Designing a minibinder against a HEPN domain-containing protein from Betaproteobacteria

Target sequence: MTLDNLLKIGQLKRHTTDRAEIGHLLAAGRRNLADARAENISTENRFDAAYKCIMQCALAALMANGFRPDTKVPGHHQTVIQSLPKTIGLKAARVAVLDTLRNKRNLSDYTGKEIDPASLATCIQEAEQLLAELAAWLAAEHPELTP

Starting binder: MRELFKELLDFYKKNPDDTDKLEELLKKVRAEAAKELEKAEESGTAESGEEYEYHKGAAKELRAIQRNIRKKRAQ

Folding the sequences together gives this model.
């Protein structure tokens, strides 16, 4: 699935971004990752913060490619995660992990089922890794957008 | 699930120390919420909207009750 195909079927919209917008997203992602590492908040809030960081990175990657998700369209979290191979070249195995985290977020938000410590650790690790990979990709492919 | 969730909250208000019954009701509410999630996933509505926000708020209450059950059982 290409980004242009997602545009054609209405899951993405054209978007023109700039350095300030990307910088705000990255800053928000870093703040959320810091919250995810905090010892004195609940596991579910830490997971939520790490997951928000992941989504902010994926959104920044889409915006750097000239797109944004239509958040009014069903499945927009899945769309954002599934676009990462076409934005920053993320490997399919990593996308599968991120999609599992999306499913766990949905289950937790619907049922209150507790997030296990391993899932929290994975979510934080993925957020850290994705931030680093996005920063490197921006520097290499879109230096005009690096804050 | 709204009816079961209301039943759980009403029971909890009157019987906060009956941890066995609270756990039973909590499991029933979670099972119904999981069925509703399956439907929401099929329609792509599991991640935002009025039903999502309702479940997110309810899930917060379910976690609070679960924590109270554990606290009372540890005493």
């Amino acid at each position: 699935m290409t980004l242009d195909n997602l545009l054609k079927i209405g899951q993405l919209k054209r978007h023109t971004t700039d350095r300030a917008e990307i910088g705000h997203l990255l800053a928000a992602g870093r703040r959320n990752l810091a919250d995810a590492r905090a010892e004195n908040i609940s596991t579910e809030n830490r997971f939520d913060a790490a997951y928000k960081c992941i989504m902010q990175c994926a959104l920044a990657a889409l915006m750097a490619n000239g797109f944004r998700p239509d958040t009014k369209v069903p499945g927009h979290h899945q769309t954002v995660i599934q676009s990462l191979p076409k934005t920053i070249g993320l490997k399919a195995a990593r996308v599968a992990v991120l999609d599992t985290l999306r499913n766990k977020r949905n289950l937790s938000d619907y049922t209150g089922k507790e997030i296990d410590p391993a899932s929290l650790a994975t979510c934080i690790q993925e957020a850290e890794q994705l931030l680093a990979e996005l920063a490197a990709w921006l520097a290499a492919e879109h230096p005009e957008l690096t804050p | 699930m709204r009816e079961l969730f209301k039943e759980l909250l009403d029971f909890y208000k009157k019987n906060p120390d009956d941890t066995d019954k609270l756990e039973e009701l909590l499991k029933k509410v979670r099972a119904e919420a999981a069925k509703e999630l399956e439907k929401a996933e099929e329609s792509g509505t599991a991640e935002s909207g009025e039903e999502y926000e309702y479940h997110k708020g309810a899930a917060k209450e379910l976690r609070a009750i679960q924590r109270n059950i554990r606290k009372k059982r540890a005493q």

All structures and binding effects described here come from computed models of the complex, not from measurement.

The first variant puts leucine in place of Ala33 and phenylalanine in place of Leu37 on binder helix 2, with methionine in place of Ala46 in the following loop. Predicted affinity is much lower, and no reliable binding mode emerges. The original residues lie along the target's Asn106 to Thr111 stretch, so three larger side chains may crowd it. The starting binder remains the working design.

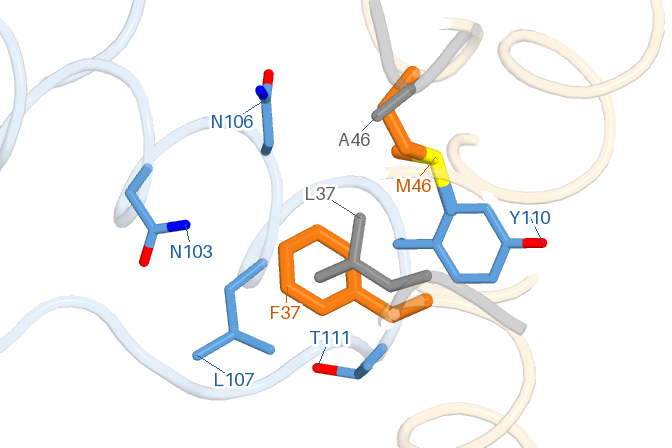
Phe37 and Met46 near target Asn106, Leu107 and Tyr110, with old side chains gray, new ones orange and target residues blue. Only one of the repeated predictions is pictured each time, with dashes for its possible hydrogen bonds; the text follows the consensus of the predictions, so the two can differ.

Glutamine in place of Glu41 on helix 2, with leucine in place of His55 and tryptophan in place of Ala59 on helix 3, is predicted to destabilize the complex greatly. Trp59 gains contacts with target Tyr110 through Gly112, and Leu55 still meets Tyr110. But neutral Gln41 loses the salt bridge to target Arg102, and binder Lys56 loses its backbone hydrogen bond to target Asp109, perhaps displaced by the tryptophan.

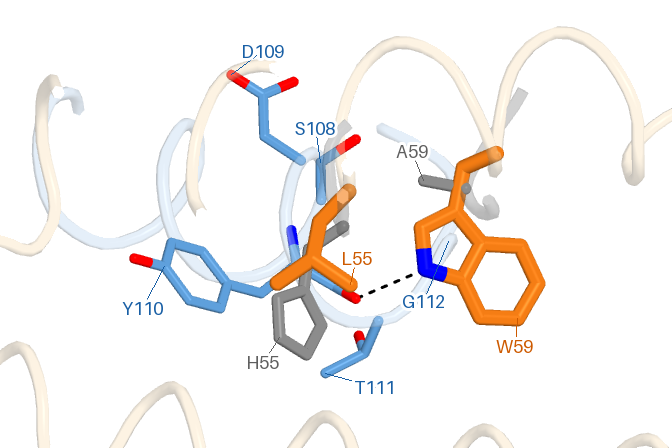
Trp59 and Leu55 beside target Asp109 through Gly112.

With asparagine in place of Arg30 on helix 2 and glutamine in place of Arg70 on helix 3, predicted affinity is lower. Arg30 hydrogen-bonds to the backbone of target Thr111 and Gly112, which the shorter asparagine seems unable to reach. Gln70 gives up a salt bridge to target Glu114, although binder Arg67 picks up that partner.

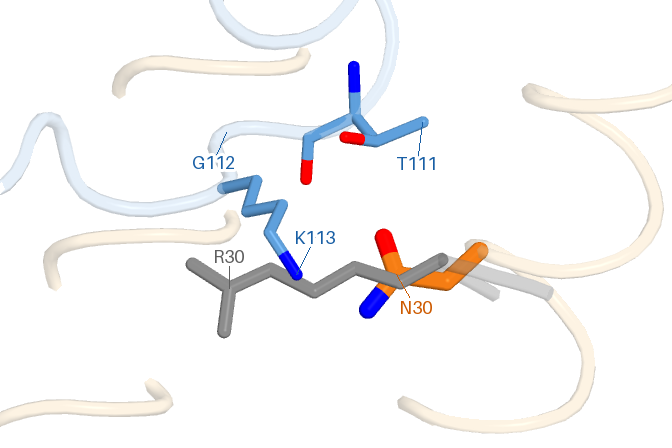
Asn30 near target Thr111 and Gly112.

Aspartate in place of Lys27 on helix 2, phenylalanine in place of Leu37 and phenylalanine in place of His55 leave predicted affinity about the same and are not kept. Position 27 makes no lasting contact, and both rings preserve packing against target Tyr110. Phe37 can therefore fit, and probably does not explain the first variant by itself.

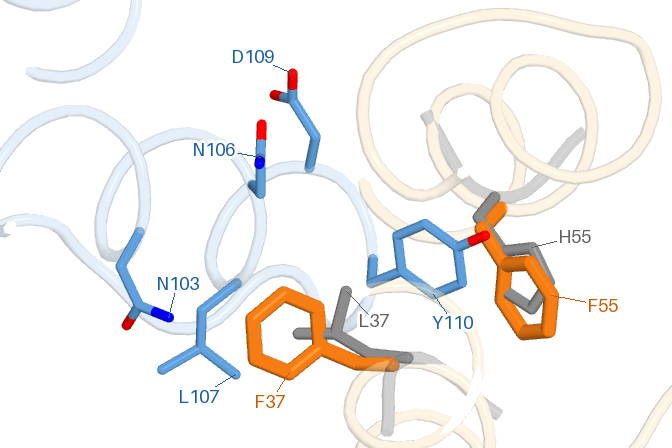
Phe37 and Phe55 around target Leu107 and Tyr110.

Next come isoleucine in place of Ala40 on helix 2 and histidine in place of Tyr52 on helix 3. The pair is predicted to destabilize the complex severely, leaving its arrangement uncertain. Ala40 rests against target Tyr110, where a branched side chain may not fit, and histidine may fall short of Tyr52's hydrogen bonds to target Arg105 and Asp109.

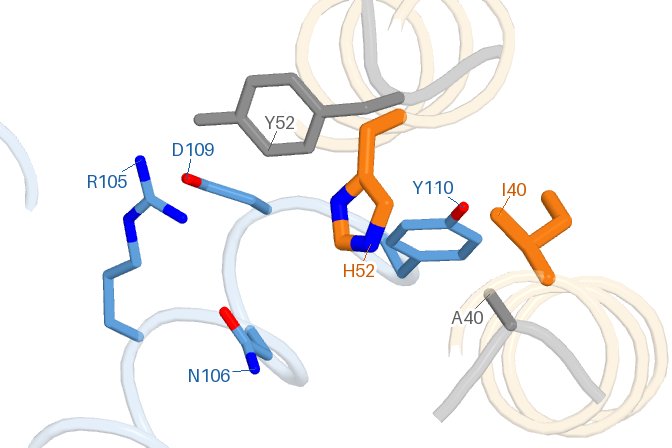
His52 and Ile40, overlaid on the earlier pose, near target Arg105, Asp109 and Tyr110.

For tyrosine in place of Glu47 in the loop, phenylalanine in place of Tyr52 and tyrosine in place of Arg70, predicted affinity is far lower, with no dependable model. The substitutions remove the charges that pair with target Arg102 and Glu114, along with Tyr52's hydroxyl. Their individual costs cannot be separated.

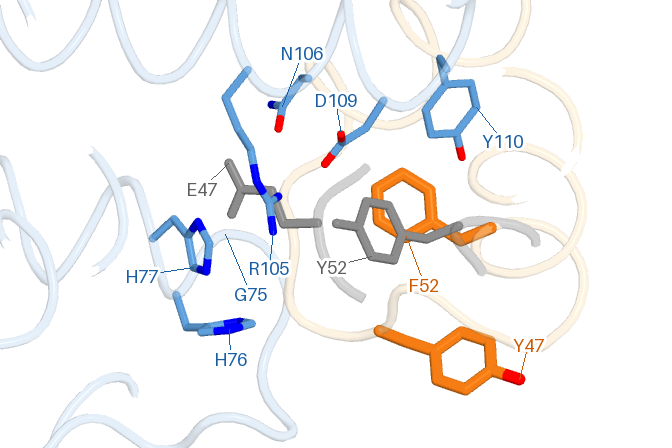
Tyr47 and Phe52, overlaid on the earlier pose, near target His77, Arg105 and Asp109.

Aspartate in place of Glu36 and lysine in place of Glu42 on helix 2, together with aspartate in place of Glu47, are predicted to stabilize the complex. Asp47 keeps the salt bridge to target Arg102 and adds a backbone hydrogen bond to Arg105, so a shorter acid may seat the loop better. Asp36 and Tyr52 also begin to pack against target Tyr110, while Lys42 makes no persistent contact. All three substitutions enter the working design.

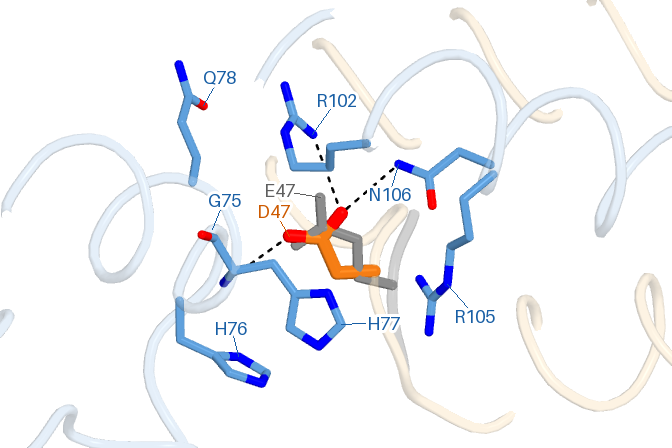
Asp47 among target His77, Arg102, Arg105 and Asn106.

With leucine in place of Ala34 on helix 2 and aspartate in place of Ser48 in the loop, predicted affinity is higher. The binder's new Asp48 hydrogen-bonds to target His76, which serine only grazed, while Leu34 merely brushes target Leu107 and Thr111. Binder Glu41 engages target Arg102 and Asn106, though Asp36's packing and Asp47's bond to the target His77 backbone lapse. The carboxylate is the likelier contributor, and both substitutions are carried forward.

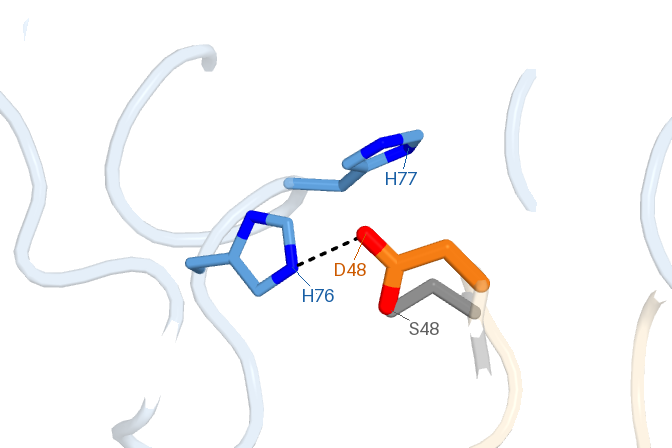
Binder Asp48 beside target His76 and His77.

Histidine in place of Ala33 and glycine in place of Ala59 make no appreciable difference to predicted affinity. His33 finds a hydrogen bond to the backbone of target Tyr110, while Gly59 loses alanine's packing on target Asp109. The effects may cancel or both be small, and the working design stands.

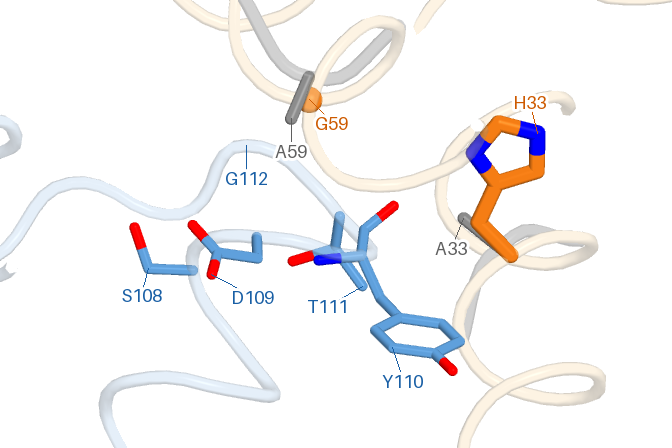
Gly59 and His33 along target Asp109 through Thr111.

The next variant has alanine in place of the binder's Asp48, leucine in place of Ala59 and methionine in place of Arg63 on helix 3. It is predicted to destabilize the complex greatly and has no credible docking geometry. Methionine cannot reproduce Arg63's salt bridge to target Glu44 or its hydrogen bonds to Ser108. Alanine cannot hydrogen-bond to target His76, and leucine may crowd target Asp109.

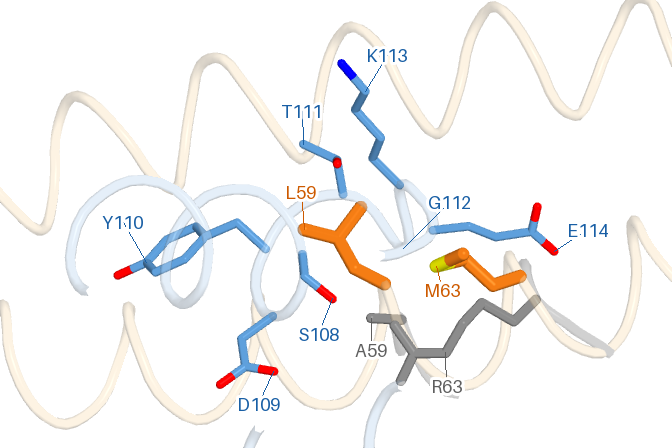
Met63 and Leu59, overlaid on the earlier pose, near target Ser108, Asp109 and Gly112.

Predicted affinity is lower with tyrosine in place of Arg30, serine in place of Leu34 and phenylalanine in place of Tyr52. Both new rings retain packing, but the hydrogen bonds from position 30 to the target backbone and from position 52 to target Arg105 and Asp109 disappear. Ser34 remains peripheral, and binder Glu41 disengages. Packing alone appears a poor replacement for these polar contacts.

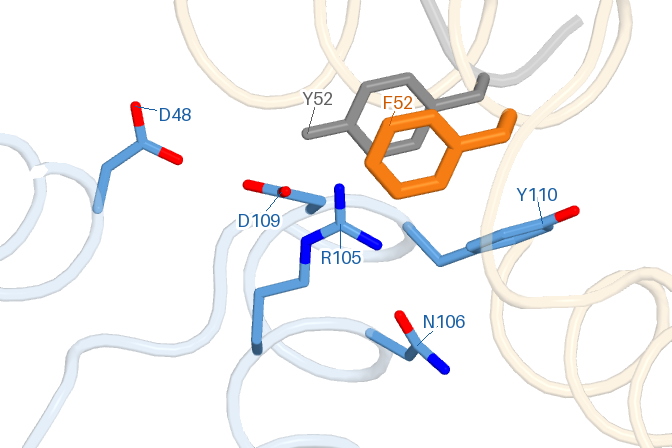
Phe52 against target Arg105, Asp109 and Tyr110.

Aspartate in place of Ala33 and glutamine in place of Arg70 leave predicted affinity essentially unchanged and are set aside. Asp33 packs against target Tyr110 and Thr111, while Gln70 again forfeits the bridge to target Glu114. That bridge looks dispensable, which points toward Arg30 as the costlier loss when it was replaced alongside Arg70.

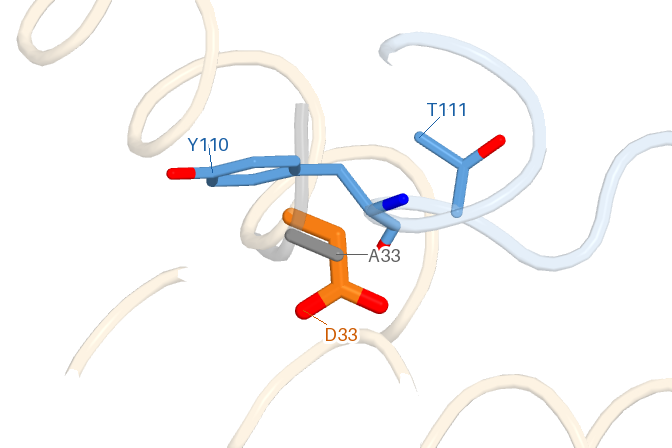
Asp33 next to target Tyr110 and Thr111.

On helix 3, glycine in place of Tyr52, serine in place of Arg63 and glutamine in place of Arg67 give much lower predicted affinity. Arg67 is only marginally involved by now, but the other two substitutions strip away contacts with target Glu44, Arg105, Ser108 and Asp109. Binder Glu41 and Asp47 also release target Arg102, suggesting that the damage spreads across the interface.

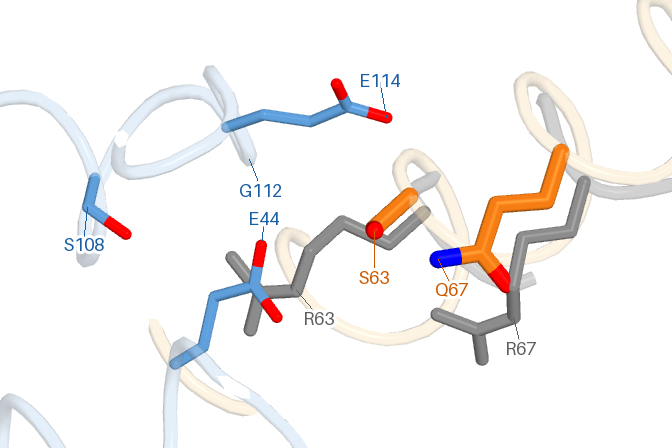
Ser63 and Gln67 near target Glu44, Ser108 and Glu114.

Phenylalanine in place of Arg30, aspartate in place of Ala46 and phenylalanine in place of Ala59 are predicted to destabilize the complex sharply, and the binder cannot be placed reliably. Phe30 has no side-chain donor for the target backbone, and Phe59 may be too large beside target Asp109. Ala46's faint contacts say little about its share.

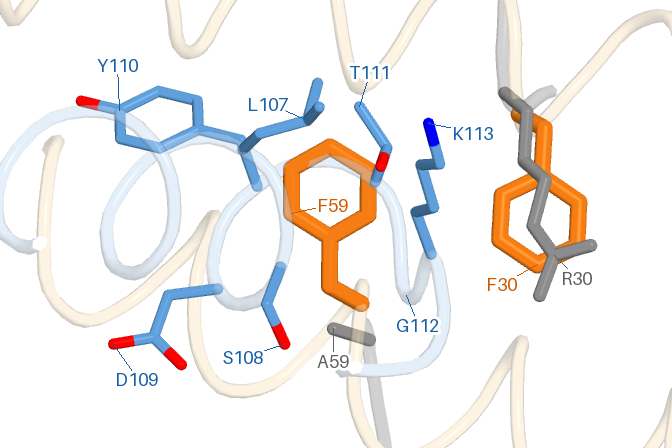
Phe59 and Phe30, overlaid on the earlier pose, near target Asp109 through Gly112.

With histidine in place of Glu41, glutamate in place of the binder's Asp48 and glutamate in place of Lys56 on helix 3, predicted affinity is far lower and the binding mode is unresolved. Lys56 pairs with the target's Asp48 and packs on its Asp109, so reversing that charge probably brings repulsion. His41 also removes an acid from target Arg102, and Glu48 may fit target His76 differently.

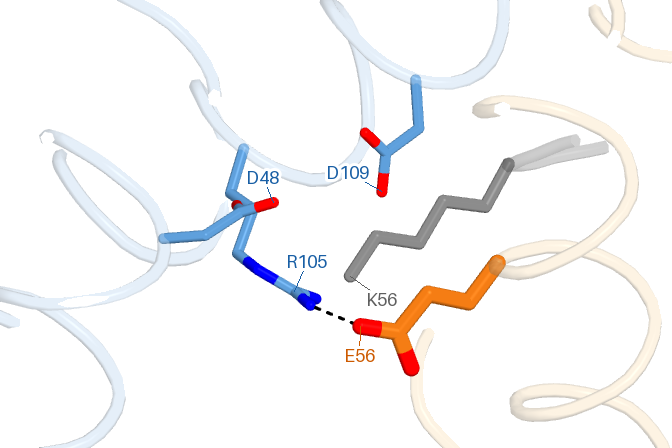
Glu56 near target Asp48, Arg105 and Asp109.

Arginine in place of His55 and histidine in place of Ala59 are predicted to destabilize the complex heavily, with no trustworthy arrangement. The original residues pack on target Tyr110 and Asp109, respectively. Every variant enlarging position 59 has fared badly, which suggests limited room, although none changes it alone.

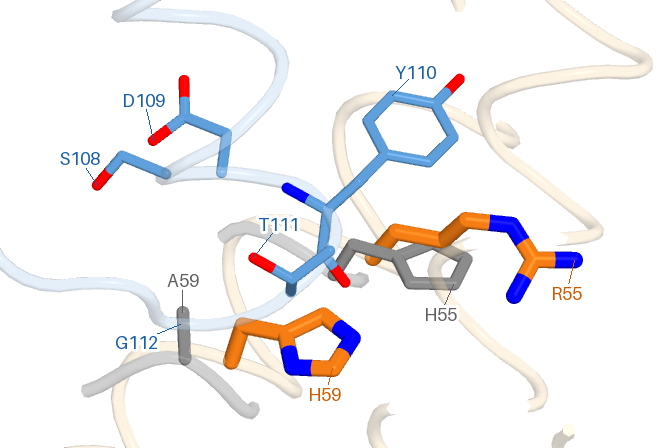
His59 and Arg55, overlaid on the earlier pose, near target Asp109 and Tyr110.

Tyrosine in place of His55 and glycine in place of Ala59 leave predicted affinity about where it was. Tyr55 preserves packing on target Tyr110, while Gly59 makes only glancing contact. Binder Lys56 loses its backbone bond to target Asp109, perhaps offset by new contacts from Arg63 and Arg67 to target Glu114. The working design is retained.

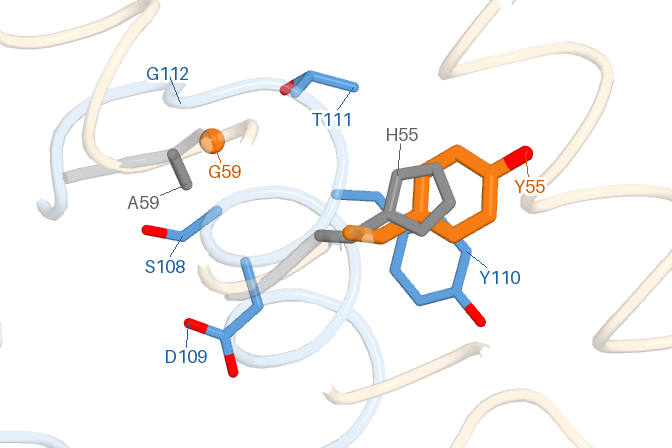
Gly59 and Tyr55 beside target Asp109 and Tyr110.

The best design overall carries Leu34, Asp36, Lys42, Asp47 and Asp48. It has a confidently modelled interface and much higher predicted affinity than the starting binder.

Final binder: MRELFKELLDFYKKNPDDTDKLEELLKKVRAEALKDLEKAEKSGTADDGEEYEYHKGAAKELRAIQRNIRKKRAQ

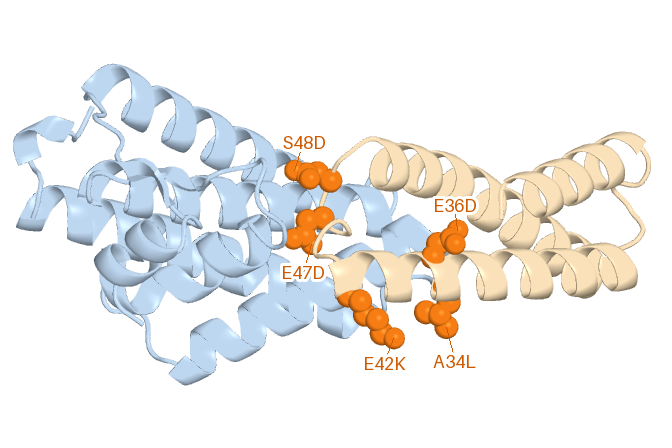
The final complex, with the target pale blue, the binder pale orange and side chains that differ from the start as orange spheres.

The predictions favor a binder that packs around target Tyr110 and matches the charges on either side. Acids at binder positions 41 and 47 meet target Arg102, with aspartate at 47 and at 48, beside target His76, in the best design. Binder Lys56 and Arg63 answer target Asp48 and Glu44. Arg30 supplies hydrogen bonds to the target's Thr111 and Gly112 backbone, and Tyr52 to its Arg105 and Asp109.

Against target Tyr110, the models accept leucine or phenylalanine at binder position 37 and an aromatic ring at 55, while positions 33 and 70 allow some latitude. They disfavor bulk at 59, and possibly at 40 and 46, as well as removing or reversing the central charges and trading hydrogen bonds for packing alone. Because every variant combines substitutions, these individual preferences remain inferences.